# Side-chain swaps in a minibinder against an Activator of Hsp90 ATPase homologue domain protein

The target is the Activator of Hsp90 ATPase homologue 1/2-like C-terminal domain-containing protein from Oligohymenophorea.

Target sequence: MSQSLKFSITFEVPAKVIYNALIDPQEIMKYTRCPCQVQPSVGGQYVILEGRIIGQFTELDSQKYIIKMNWKQADWPNDSNVEFTFIDRDDECEVIISQQNIPSKVNIEQLEKGWQAQIFNPMSTICGYPIEK

Starting binder sequence: MERKERYFKEQKKVTREILEEAKKNGGATQRELFKKVRAEFIKRVPESDLDDEEQFISFVDAFFEVLEESQ

Predicted complex (target, then binder):
């Protein structure tokens, strides 16, 4: 009935840098090149890519680097649940994306490509946070 | 340096003006403010190029610098 997606990306910067890039509206506007409405607090809005992505933060732990949010594309029939967790190795980190309750009509391969193209790759190319291959 | 500083100062000026107007009109979201500031800045500085990555990054930085001043 629903689908899940899990993948990881290793950045050559500390976990704190990527944690902040995922929740800070200044960072988000830079790498998405779009206006956004992001309030990094529990219950806060997460609206990016000119409203194509709509979410709400459900958990933020700045010490353990955990981010949880409800998350949907504007035309989805229901929210998914997204969690970002980290393996922090000081001068690099592995960010782990786990997305649950994805609508069954959604193409999972295209969703993952969207995460790469719209979020993580631009963090590297625009903000200068290198991705390890 | 001269162009970069002039654009940064003008963007901050535009942001302050629009933020002040928004406060008088019951506030506005960050998204609404950014759109208004971008449109006004392009009008005042038509020689700017916000498709240029460096100019866009500087534009965003100036915008948020003003928002932080107002807190």

All structures and outcomes here are computed: each verdict reflects how a predicted interface is rated, not a laboratory measurement.

## The binder's loop and the start of helix 3

The first mutant changes Leu50 to Lys in the loop and Ile57 to Val in helix 3, and predicted affinity decreases. In the starting binder, Leu50 makes a backbone hydrogen bond to target Arg33, while Ile57 rests against target Lys30 and Ile126. The mutant cannot be placed reliably on the target, so its contacts are unknown and neither swap can be singled out. The starting sequence remains the working design.

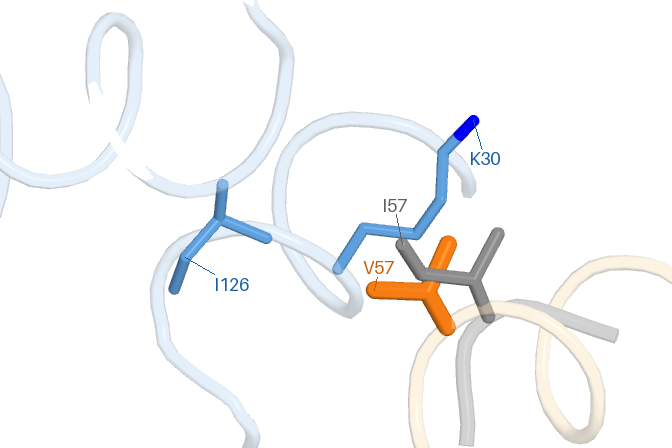
Ile57 to Val, with the old side chain in gray, the new one in orange and target Lys30 and Ile126 in blue. Each close-up shows one of several predicted models, with close polar atoms joined by dashes; the text goes by what most predictions agree on, which may be fewer bonds.

Combining Asp52 to Phe in the loop with Ile57 to Glu gives a large predicted loss. Asp52 only grazes target Arg33, and the mutant's position on the target is uncertain. A carboxylate may be unwelcome beside the nonpolar target Ile126, but the bulky ring added to the loop could also be responsible.

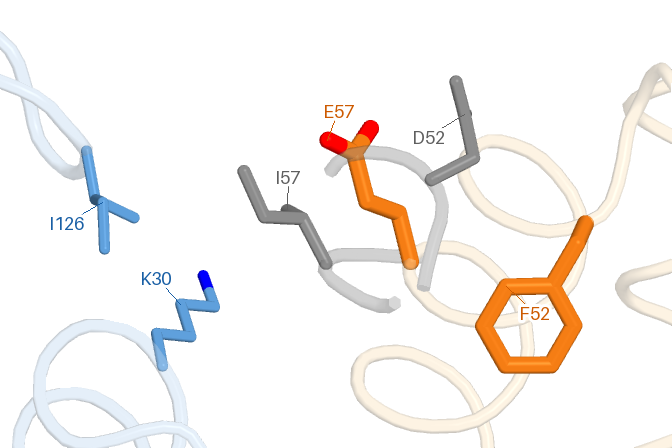
Ile57 to Glu and Asp52 to Phe, laid onto the earlier design's pose, with target Lys30 and Ile126.

## Helix 2 and the neighbouring part of helix 3

With Gln30 to Val in helix 2, the modelled interface deteriorates sharply. The glutamine lies against target Pro25 and forms a backbone hydrogen bond to Gln37, in a target strand. No dependable arrangement emerges for the mutant. Valine branches close to the main chain and may disturb the geometry that this bond needs.

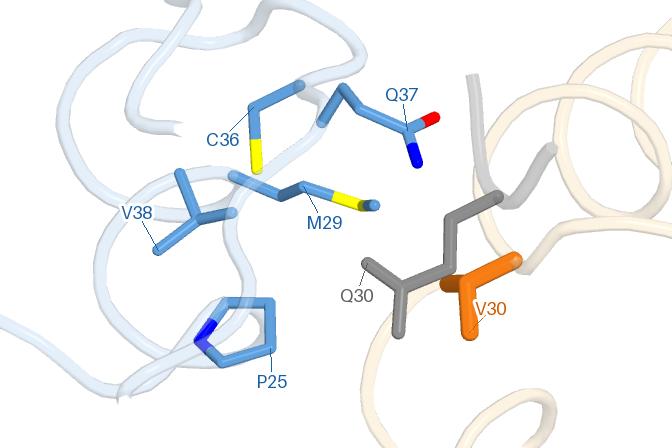
Gln30 to Val beside target Pro25, Met29, Cys36, Gln37 and Val38.

Phe56 to Asp, in helix 3, is predicted to be very harmful. The ring lies along target Lys30 and Arg33, whose long side chains offer nonpolar surface despite their charged tips. The mutant complex is too uncertain to inspect, but the result suggests that a complementary charge cannot replace this packing.

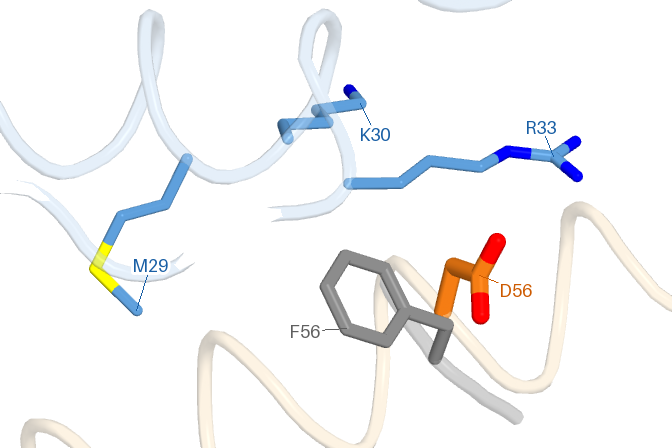
Phe56 to Asp with target Met29, Lys30 and Arg33.

The modelled interaction gets much weaker with Arg38 to Trp in helix 2. The arginine leans on Pro35 in a target loop, whereas the mutant has no trustworthy placement. A large, rigid indole may not fit where a flexible chain does.

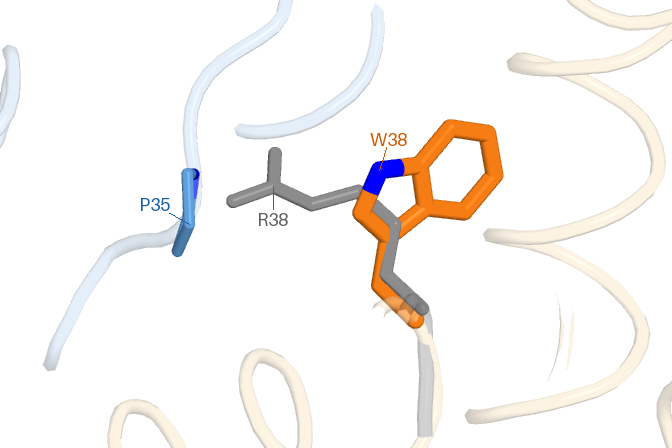
Arg38 to Trp next to target Pro35.

Pairing Arg31 to Met in helix 2 with Glu53 to Asp in helix 3 gives a large predicted gain. Arg31 touches target Pro35 and hydrogen-bonds to the backbone of target Glu50. Met31 instead lies across target Pro35, Cys36 and Gln37, with a backbone hydrogen bond to Gln37. At binder position 53, contact with target Ile126 gives way to a salt bridge with target Arg33, while binder Gln30 loses its contact with target Pro25.

Methionine plausibly fits the strand edge better, and the shorter acid may place its charge more usefully, but their contributions cannot be separated here. Both swaps enter the working design.

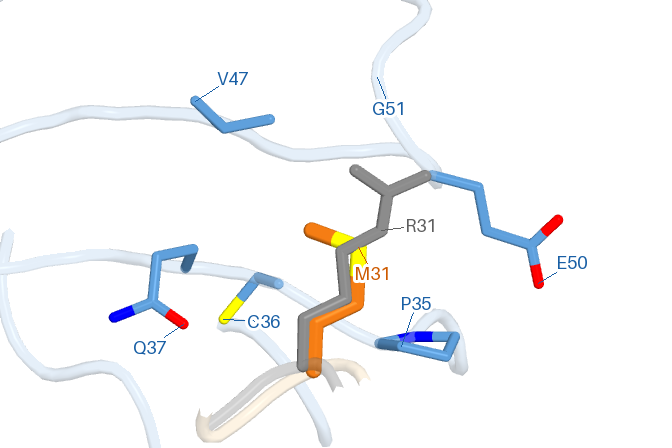
Arg31 to Met among target Pro35, Cys36, Gln37, Val47, Glu50 and Gly51.

## Helix 3 and position 38

Glu68 to Arg, near the end of helix 3, increases predicted affinity. The glutamate hardly reaches target Gln26, whereas the arginine forms a hydrogen bond with it. The longer side chain and its several donor groups probably make that amide easier to engage. Arg68 is carried forward.

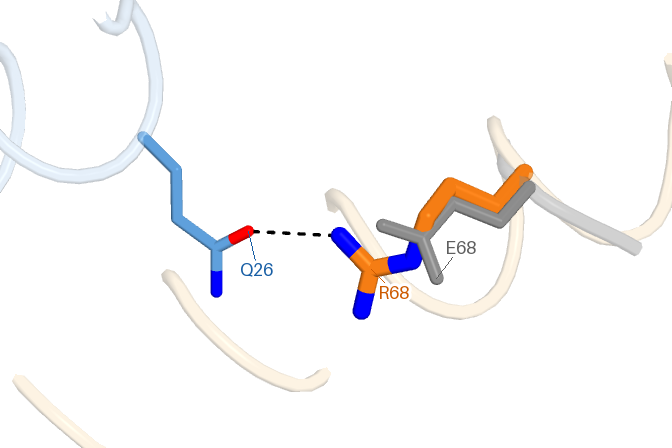
Glu68 to Arg beside target Gln26.

Arg38 to Gln together with Ile57 to Ser is predicted to be harmless, though no better. In this working design, Arg38 only brushes target Arg33, Pro35 and Glu50, and the glutamine makes no lasting contact. Ser57 still touches target Lys30 but lacks the isoleucine's contact with target Ile126. Neither original side chain seems essential in this setting, and the working design stays as it is.

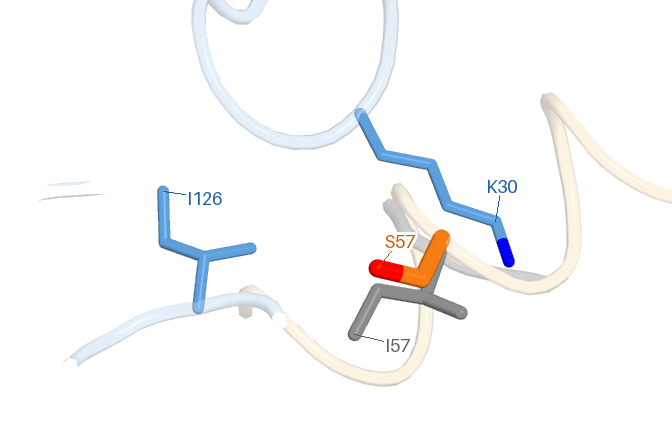
Ile57 to Ser with target Lys30 and Ile126.

With Phe59 to Leu in helix 3, the modelled interface improves. Neither residue is in sustained contact with the target, so direct contacts do not explain the result. Leucine may alter how the binder's helices settle against each other. The swap joins the working design.

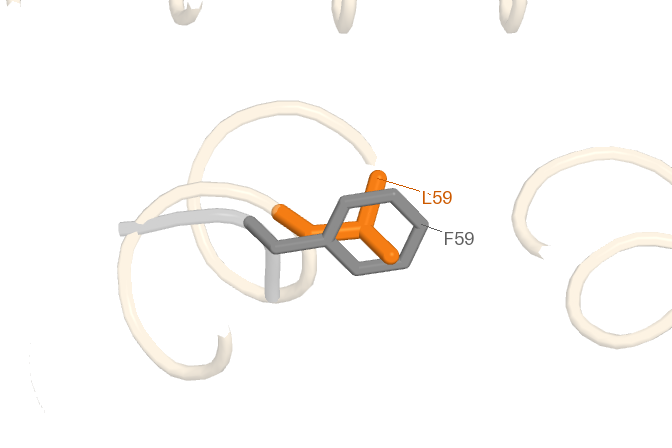
Phe59 to Leu, with no target residue close enough to be drawn.

Changing Arg38 to His and Asp61 to Ala decreases predicted affinity greatly. In the working design, Arg38 now rests on target Pro35 and forms a salt bridge with target Glu50, and histidine keeps neither contact. Asp61, in helix 3, hydrogen-bonds to target Gln26 and pairs with the charge of target Lys30, while alanine merely grazes Gln26.

Elsewhere, binder Leu50 loses its backbone bond to target Arg33, and binder Val60 parts from target Lys30. New contacts from binder Gln30, Asp53 and Phe56, to target Cys36, Arg33 and Cys34 respectively, do not compensate. The lost salt bridges are a likely cause, although the share of each swap is unknown.

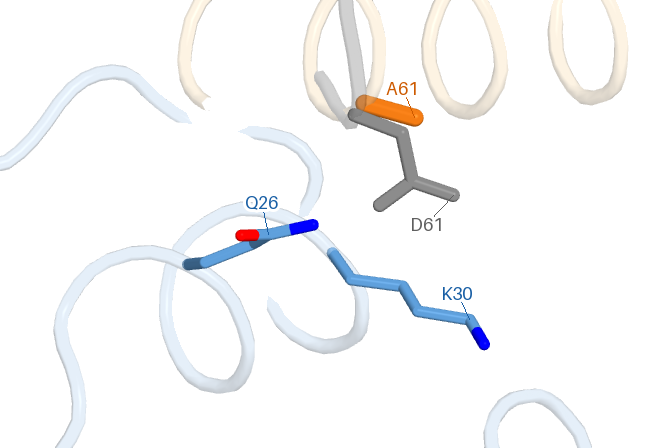
Asp61 to Ala with target Gln26 and Lys30.

The mutant carrying Arg38 to Gln and Phe56 to Tyr shows a predicted loss. Gln38 gives up the contacts with target Pro35 and Glu50. Tyr56 keeps the ring against target Arg33, adds packing against target Lys30 and hydrogen-bonds to the backbone of target Met29. Binder Gln30 also gains a bond to the backbone of target Cys36. Arg38 may matter more now that it forms a salt bridge, or the tyrosine hydroxyl may be costly to bury. Neither swap is kept.

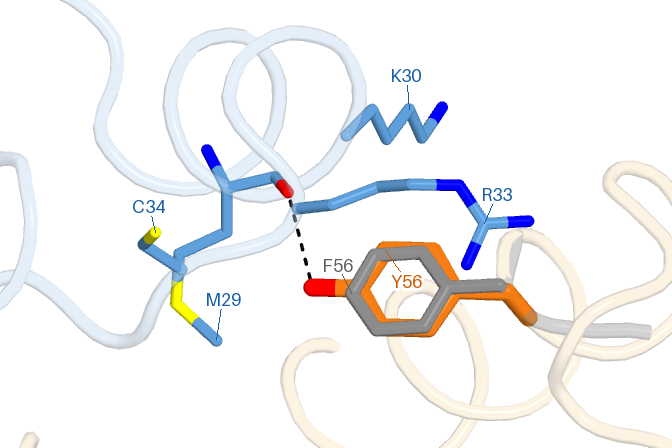
Phe56 to Tyr beside target Met29, Lys30, Arg33 and Cys34.

## Position 30, the loop and the face of helix 3

Gln30 to Glu, combined with Val45 to Ile in the loop, leaves predicted affinity about the same. Glutamate preserves the backbone hydrogen bond to target Gln37, and neither residue at position 45 steadily engages the target. Set beside the earlier valine mutant, this suggests that shape matters more than charge at position 30. The working design is unchanged.

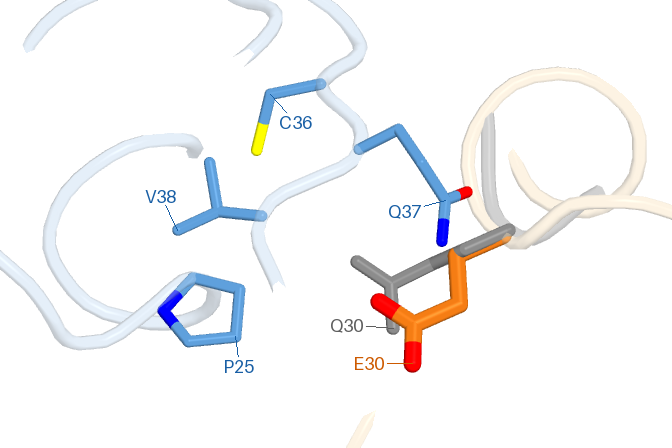
Gln30 to Glu with target Pro25, Cys36, Gln37 and Val38.

Asp51 to Arg in the loop, together with Phe64 to Leu in helix 3, is predicted to be strongly harmful. Asp51 has only a glancing contact with target Arg33, but Phe64 covers Pro25, Gln26 and Met29 on a target helix. The mutant has no reliable bound arrangement. Leucine may be too small for that patch, and an arginine near target Arg33 could add repulsion, so either swap may contribute.

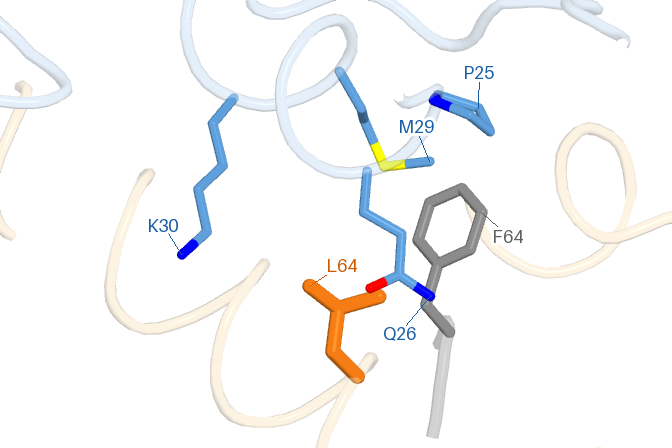
Phe64 to Leu with target Pro25, Gln26, Met29 and Lys30.

Val60 to Ala, in the middle of helix 3, makes the modelled interaction weaker. Valine nestles among target Gln26, Met29 and Lys30, whereas alanine reaches only Lys30. Binder Gln30 gains a bond to the backbone of target Cys36, and binder Phe56 meets target Met29, but the smaller side chain probably leaves this site underfilled.

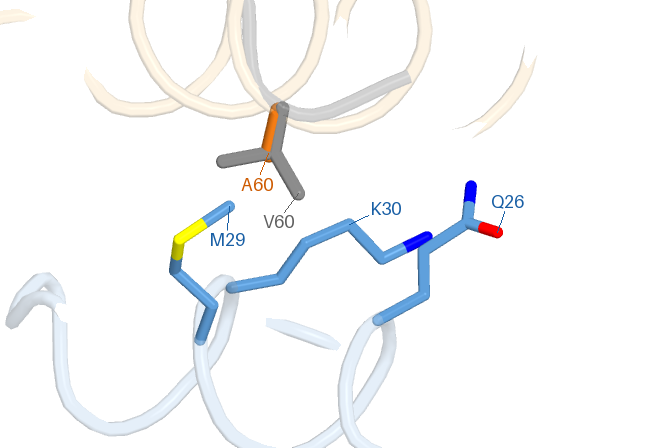
Val60 to Ala among target Gln26, Met29 and Lys30.

With Phe56 to Gln, the modelled interface deteriorates. Glutamine retains the contact with target Arg33 and adds a hydrogen bond to the backbone of target Met29, a residue that binder Gln30 now touches too. As with tyrosine, the extra bond comes with no overall benefit, which suggests that this site prefers a nonpolar ring. Phe56 is retained.

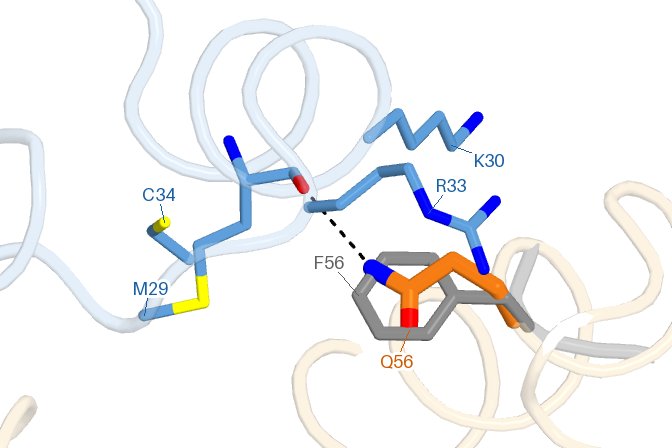
Phe56 to Gln beside target Met29, Lys30, Arg33 and Cys34.

Asp53 to Val, at the start of helix 3, is predicted to be neutral. The salt bridge with target Arg33 disappears, and valine only skims target Arg33 and Ile126. The bridge therefore appears dispensable. This hints that Met31 supplies much of the earlier paired gain, although that swap is not tested alone. The working design keeps Asp53.

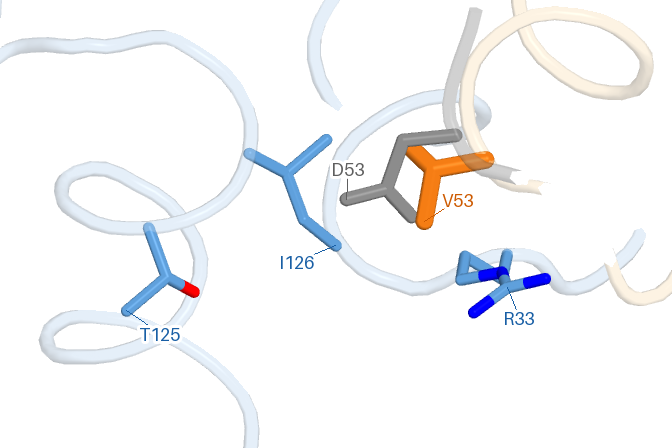
Asp53 to Val with target Arg33, Thr125 and Ile126.

## The interface as a whole

The best design of the series carries Arg31 to Met, Glu53 to Asp, Phe59 to Leu and Glu68 to Arg. It shows a large predicted gain over the starting binder, and its interface is modelled with confidence.

Best binder sequence: MERKERYFKEQKKVTREILEEAKKNGGATQMELFKKVRAEFIKRVPESDLDDDEQFISLVDAFFEVLRESQ

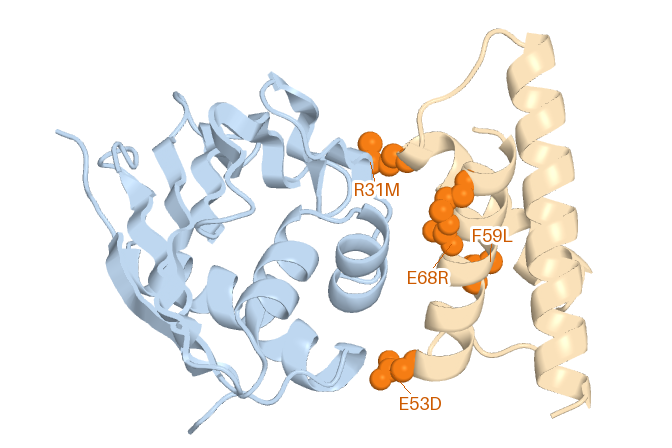
The whole complex, with the target in pale blue, the binder in pale orange and the side chains that differ from the start as orange spheres.

The predictions favor a binder that covers two adjoining target surfaces. Against the target helix bearing Pro25, Gln26, Met29 and Lys30, and the nearby Arg33, they favor a nonpolar row on helix 3: Phe56, Val60 and probably Phe64. Polar partners flank this row, with binder Asp61 meeting target Gln26 and Lys30, and binder Arg68 reaching Gln26. Against target Pro35 to Gln37 and Glu50, they favor Gln or Glu at binder position 30 and a flexible, nonpolar Met at 31, both making backbone bonds to Gln37. Binder Phe34, Lys35 and Arg38 surround target Pro35, though the first two are never varied and the value of Arg38 seems to depend on context. Away from the contact surface, Leu is preferred to Phe at binder position 59, while positions 53 and 57 each tolerate at least one quite different side chain.

The predictions argue against Val at binder position 30, Trp at 38, Asp or Gln at 56 and Ala at 60. On the less direct evidence of paired swaps, they also discourage removing the acid at 61 or the ring at 64. Added hydrogen bonds do not make up for lost nonpolar side-chain surface at positions 56 and 60 in these models.